# Nanobody mutations at the surface of molybdopterin synthase

The starting design is a 126-residue nanobody that meets the molybdopterin synthase catalytic subunit mainly through CDR3. Binder Y110 and V112 form backbone hydrogen bonds with V68 and V66 of a target strand, while their side chains rest against a target helix. CDR1 and the framework add contacts near that helix's end.

Target sequence: MIDNWLREIKENPQSKSAGMILIHNGIVRETSKDGKPVKGMKLSYDAKKLNEIIHDIKTKQGIVDVRVWINEGELKVGDDIMIVLVAGRLRTDVFPALQELVGKIKNEVVNEEEIF

Starting nanobody: QVQLQESGGGLVAAGGSLRLSCAASGNGFSEYDLGWYRQAPGKERELVASIDPDGDTKYADSVKGRFTISRDNAKNTVYLAMASLKPEDTAVYYCAAIRVIVYKGPGSIYIVDAYWGQGTQVTVSS

Predicted complex (target, then binder):
Amino acid sequence: MIDNWLREIKENPQSKSAGMILIHNGIVRETSKDGKPVKGMKLSYDAKKLNEIIHDIKTKQGIVDVRVWINEGELKVGDDIMIVLVAGRLRTDVFPALQELVGKIKNEVVNEEEIF
Amino acid sequence: QVQLQESGGGLVAAGGSLRLSCAASGNGFSEYDLGWYRQAPGKERELVASIDPDGDTKYADSVKGRFTISRDNAKNTVYLAMASLKPEDTAVYYCAAIRVIVYKGPGSIYIVDAYWGQGTQVTVSS
Repeated sequence: MIDNWLREIKENPQSKSAGMILIHNGIVRETSKDGKPVKGMKLSYDAKKLNEIIHDIKTKQGIVDVRVWINEGELKVGDDIMIVLVAGRLRTDVFPALQELVGKIKNEVVNEEEIF
Repeated sequence: QVQLQESGGGLVAAGGSLRLSCAASGNGFSEYDLGWYRQAPGKERELVASIDPDGDTKYADSVKGRFTISRDNAKNTVYLAMASLKPEDTAVYYCAAIRVIVYKGPGSIYIVDAYWGQGTQVTVSS
């Protein structure tokens, strides 16, 4: 998935202004935020809200490409939660955009139920 | 594969009116969320107005009641009618066509498909 996305972006003539590609890959940790052992996670997400957030991020100046994949169902420790990609002109455009996008996905889009 | 060209900008006195047009070439125009964005010198680009494929509109607070967005899918064109123009409306106005493409599979992949025009200058003199 990631290798294909990188190839597609680098081969797309419309993406030639991109000077940076940044990727967030969320994975299931073995411990909760409070340090409790985790066996897995039940994951769901709000597709309508995700659509709105991705659209907004793409309208920011300097952003060239936005791609999101979110896993669904019962996940094991070490499984991917999500892969989020932002490509853009400059680091000063891309870092804040990815930080906002991932933050909104985690706070407004996904429902993560850890299994203990 | 979509090219957008704005027209209709220029110099206008405060209180005046302008109508911007954005012509699109390519297929699938009716499937895009269309919008006008503006950027004044030294400022970030901001949404002015948008219209989705169903005809639902959104406006920035600063232009509500003065600007009207419309689309003509038969002509592949989006319009911005601007009335009661103020000096603070001075900016380069950009047309955009944006959609989110979803590829179904083991999980779903969301990709944003977006095209931008080159911009047209609007200058409102006091």

All structures and changes in binding are computational predictions, and none has been checked by experiment. Mutations are always in the binder, and numbering runs sequentially along each chain, without an antibody scheme.

## CDR3 along the helix and strand

Round 1 introduces V100I/V112L, where V100 touches target N51 and V112 touches target I54 and K58. The pair ranks lower than the start. Both larger side chains reach further, I100 to target I54 and H55 and L112 to target V66, but binder Y37 and A114 lose contact with the helix. The extra bulk may displace neighboring parts of the binder.

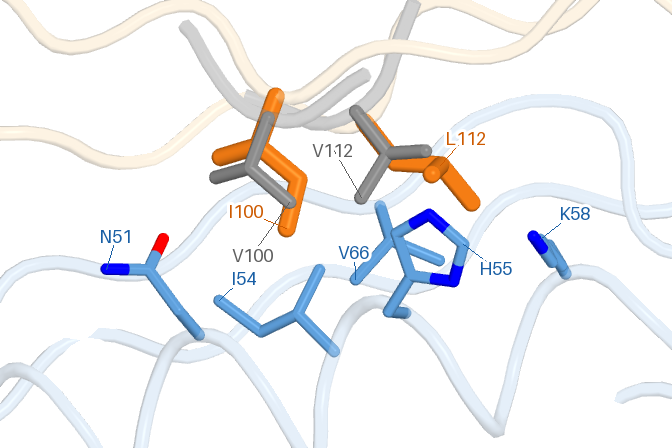
V100I/V112L near target N51, I54, H55, K58 and V66, with old side chains in gray, new ones in orange and target residues in blue. These views use one predicted model apiece and draw its polar contacts as dashes; the text follows the consensus of the predictions, so the two can differ.

Round 2 changes the valine beside target N51 on its own, with V100W. This is computed to be strongly unfavorable, and no reliable binding arrangement emerges. An indole ring is probably too large for this space.

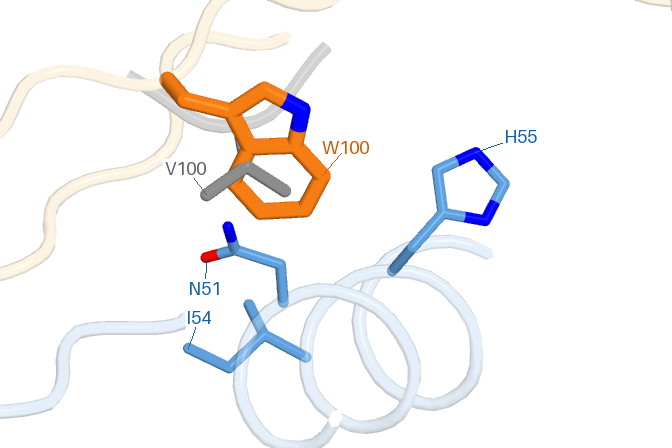
V100W with target N51, I54 and H55.

In round 3, D33S/Y110I replaces an aspartate hydrogen-bonded to target H55 and a tyrosine that hydrogen-bonds to target Y45 and lies against Y45, L50 and I54. The variant ranks far lower and cannot be placed with confidence. Isoleucine lacks tyrosine's reach and hydroxyl, though D33S may share responsibility.

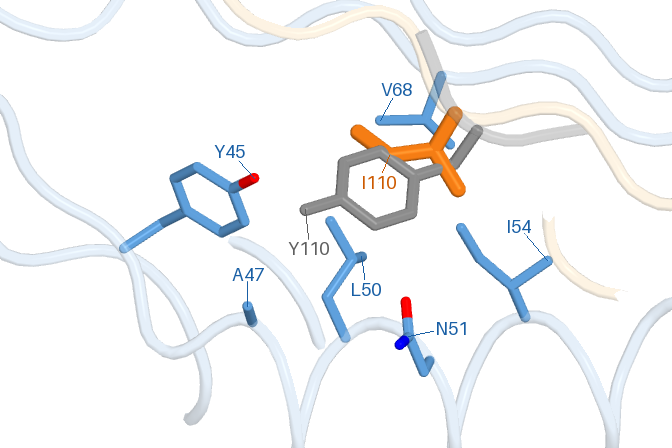
Y110I among target Y45, A47, L50, N51, I54 and V68.

Round 4 combines I98E/S108F. I98 rests on target H55, while S108 only grazes target Y45 and V68 to I70. The pair is computed to be highly unfavorable, leaving the complex uncertain. Burying a charge at 98 or crowding the strand at 108 could each be responsible.

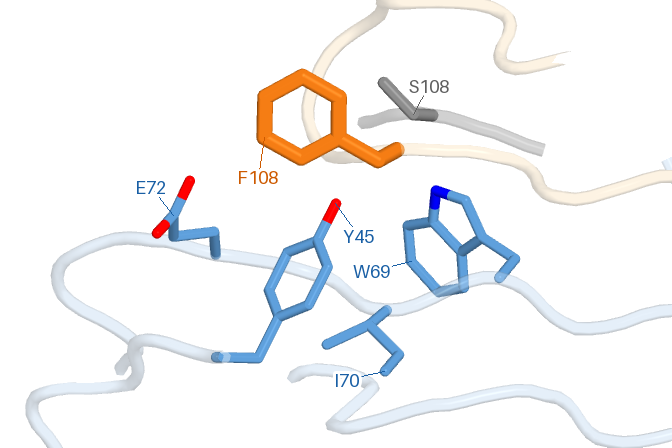
S108F with target Y45, W69, I70 and E72.

I98L/Y110D, in round 5, alters the contact with target H55 and the ring beside target L50 and I54. It ranks much lower, without a dependable model of the complex. Aspartate seems poorly suited to that nonpolar patch, but its effect is not separated from the leucine's.

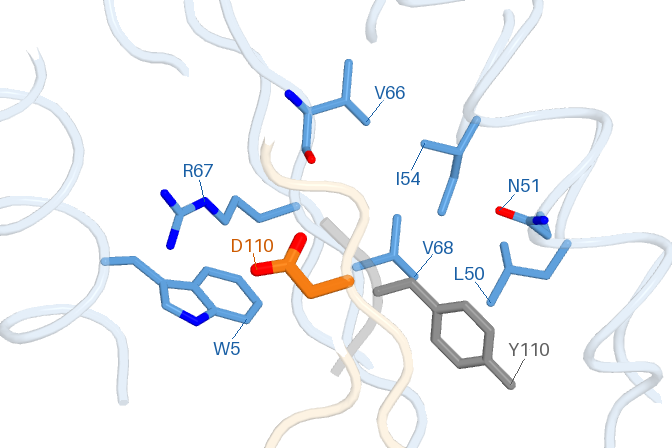
Y110D with target W5, L50, N51, I54, V66, R67 and V68.

Round 6 tests I109L/Y110L, changing the tyrosine together with the isoleucine that contacts target M1, W5 and W69. The result is computed to be strongly unfavorable, and the binder's position is unresolved. Both positions remain hydrophobic, which suggests that shape or the tyrosine's hydrogen bond also matters.

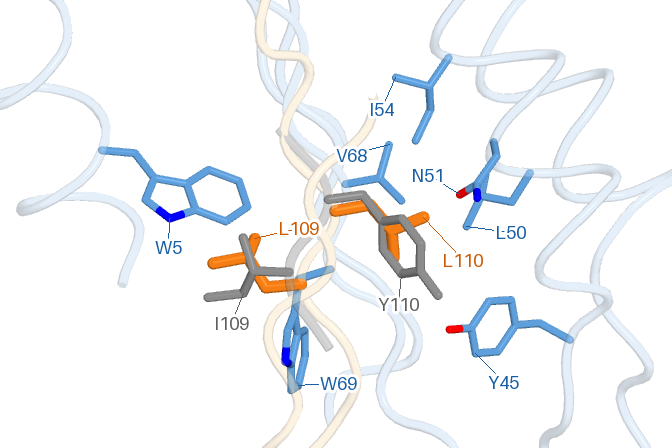
I109L/Y110L with target W5, Y45, L50, N51, I54, V68 and W69.

Round 7 brings S108F/Y115F, pairing the lightly engaged serine with a tyrosine that touches target Q14. The variant ranks far lower and has no trustworthy placement. S108F is shared with round 4, making its bulk a plausible, though unisolated, cause.

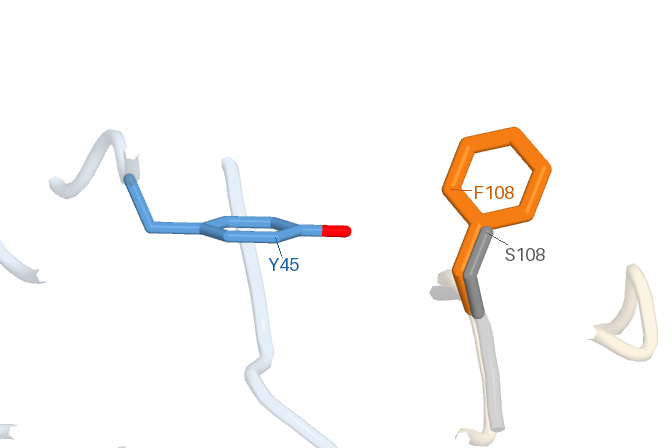
S108F beside target Y45.

In round 8, I111Q replaces an isoleucine lying against target R67. The design ranks about level with the start, which remains the running best. Q111 keeps that contact, while binder V112 shifts from target I54 to V66. This side of the strand apparently tolerates a polar side chain.

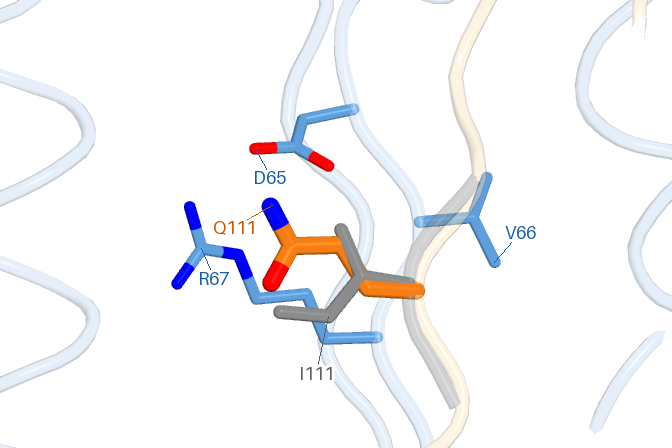
I111Q with target D65, V66 and R67.

## The CDR3 turn and the H55 patch

Round 9 applies P106R to a proline whose backbone hydrogen-bonds to target W69. The mutation is computed to be favorable and enters the running best. The hydrogen bond persists and binder V112 trades target I54 for V66, but the arginine side chain gains no partner. The contacts do not explain the improvement.

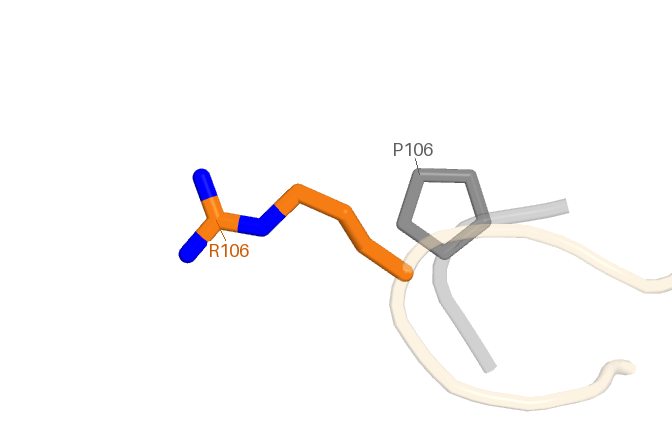
P106R, with no target residue near enough to be drawn.

Round 10 adds D33T/V102A, at the aspartate bonded to target H55 and a valine that skims target N51. The pair ranks higher, and both mutations are carried forward. T33 rests on H55 without the hydrogen bond, and A102 has no lasting contact. Binder V100 reaches target I54, while V112 loses its backbone bond to target V66. Trimming position 102 or removing the charge at 33 may help the binder settle against the helix.

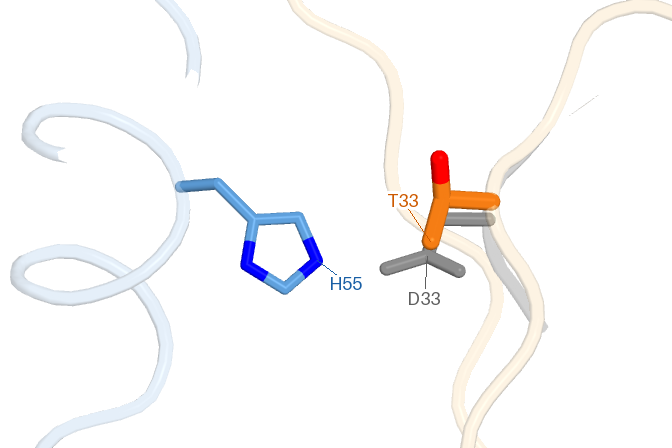
D33T beside target H55.

With I98G/G107E, round 11 changes the isoleucine on target H55 and a glycine at the fringe of target W69, I70 and N71. Compared with the running best, this is computed to be highly unfavorable, and no convincing complex forms. Glycine removes the packing at 98, and glutamate may restrict the turn at 107.

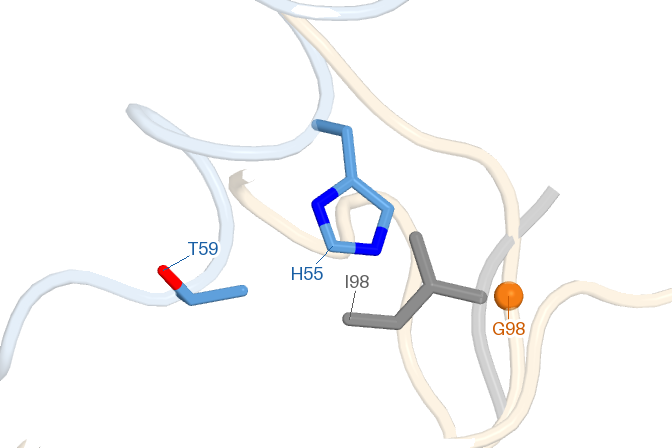
I98G near target H55 and T59, with the variant overlaid on the earlier design's pose.

Round 12 tries S108Q/Y115F. By now S108 forms a backbone hydrogen bond with target I70, and Y115 has no persistent target contact. The variant ranks much lower. Q108 keeps the backbone bond and touches target Y45, while binder Y110 gains packing on target V68 but loses N51 and I70. A larger residue at 108 may disturb the tyrosine, although Y115F cannot be excluded.

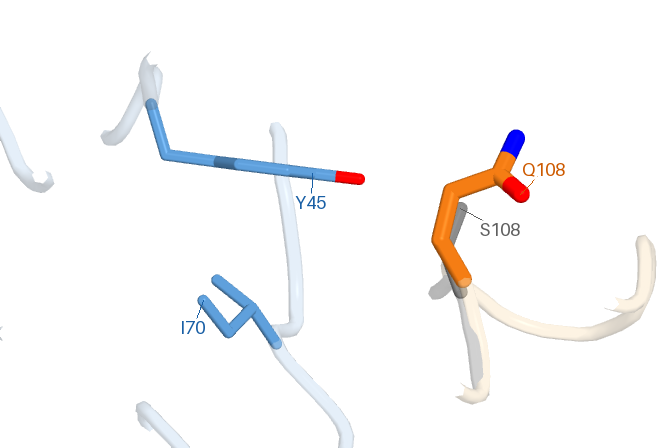
S108Q with target Y45 and I70.

In round 13, R106K/Y110D changes the residue bonded to target W69 and the tyrosine, whose contacts now include target N51 and I70. The combination is computed to be strongly unfavorable, with no reliable placement. Lysine preserves the positive charge, so the loss of the ring is the likelier cause.

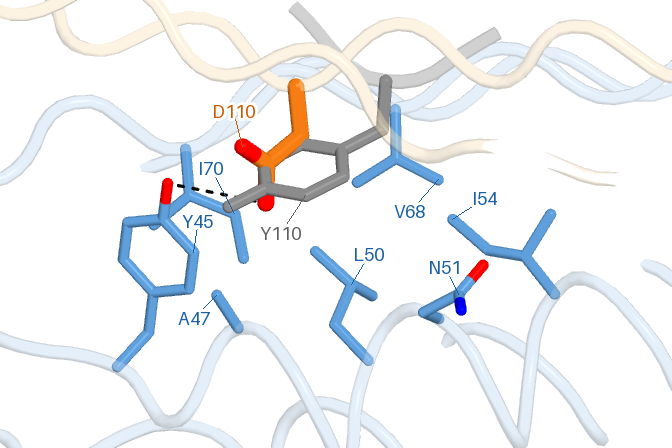
Y110D with target Y45, A47, L50, N51, I54, V68 and I70.

## CDR2 and CDR3 around the helix

Round 14 introduces K58R/I98V. Binder K58, in CDR2, has no regular target partner, and I98 lies on target H55. The design ranks higher and becomes the running best. R58 forms a salt bridge with target D56, and binder D56 gains one with target K48. V98 retains the H55 contact, and binder V112 regains target I54. The charge pairing plausibly helps, but neither mutation is tested alone.

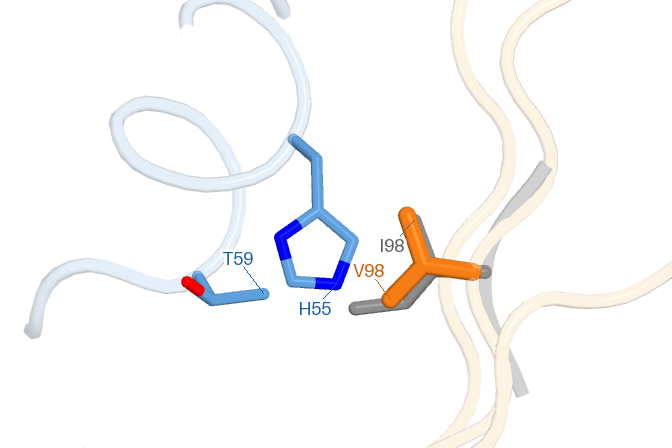
I98V with target H55 and T59.

R106L/Y110V follows in round 15, at the backbone contact with target W69 and the ring against target Y45, L50, I54 and I70. It ranks far lower than the running best, and its docking is uncertain. Valine is probably too short to span the tyrosine's site, and losing R106 may add to the cost.

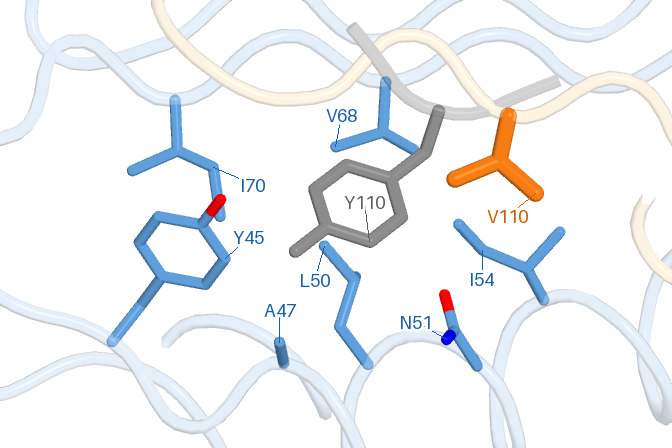
Y110V with target Y45, A47, L50, N51, I54, V68 and I70.

Round 16 pairs I109W/Y110I, again changing the tyrosine and its neighbor against target M1, W5 and W69. This is computed to be highly unfavorable and yields no credible arrangement. A ring at 109 would point to the opposite side of the strand, so it is unlikely to replace the one removed at 110.

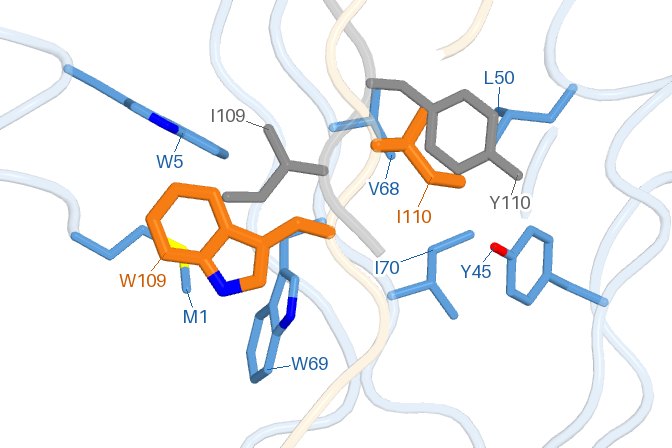
I109W/Y110I with target M1, W5, Y45, L50, V68, W69 and I70.

In round 17, D56K reverses the binder charge that pairs with target K48. The ranking is essentially unchanged, and the mutation is not retained. K56 sits near a like charge, while binder R45 gains contact with target Q61. The lost salt bridge therefore seems to contribute little, or its loss is offset.

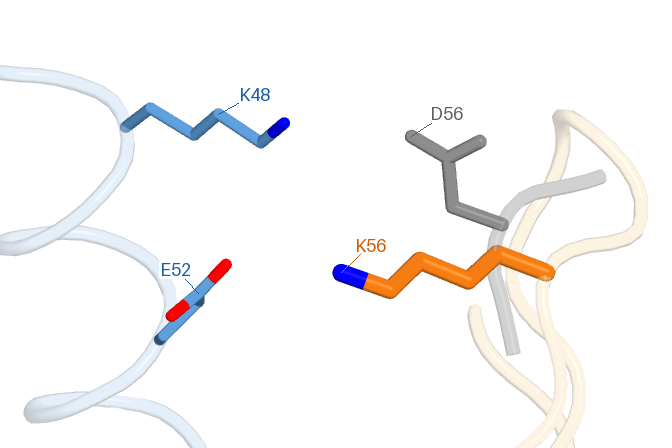
D56K with target K48 and E52.

## The complete interface

The best design comes from round 14 and carries D33T/K58R/I98V/V102A/P106R. It ranks far higher than the start, with a confidently predicted interface.

Final nanobody: QVQLQESGGGLVAAGGSLRLSCAASGNGFSEYTLGWYRQAPGKERELVASIDPDGDTRYADSVKGRFTISRDNAKNTVYLAMASLKPEDTAVYYCAAVRVIAYKGRGSIYIVDAYWGQGTQVTVSS

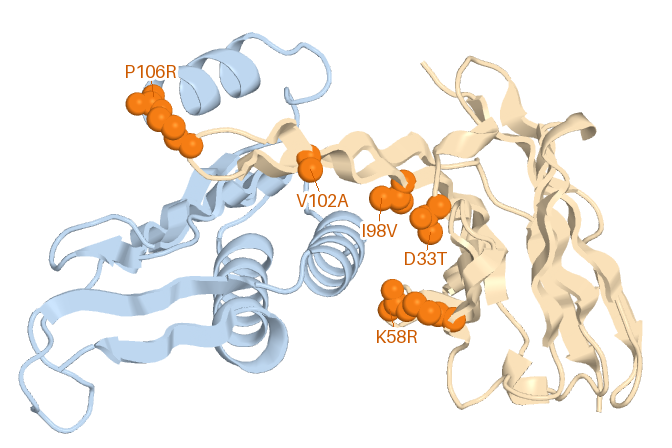
The final complex, with the target in pale blue, the binder in pale orange and the mutated side chains as orange spheres.

The predictions favor a CDR3 that pairs with the target strand through the backbones of binder residues 108 and 110. Tyrosine appears central at 110, hydrogen-bonding to target Y45 and covering L50, I54 and I70. Every variant replacing it ranks far lower, although each carries a second mutation. The favored neighbors are a small serine at 108 and isoleucine at 109, against target M1, W5 and W69. Position 111 accepts either isoleucine or glutamine.

Along the target helix, the models prefer compact side chains: valines at binder 98, 100 and 112, threonine at 33 and alanine at 102. Arginine is favored at 106 for unclear reasons, and the best design places another at 58, opposite target D56. The charge at binder 56 seems less important. The changes to avoid, on these predictions, are removing the ring at 110, adding bulk at 100 or 108 and, less certainly, placing glutamate or glycine at 98.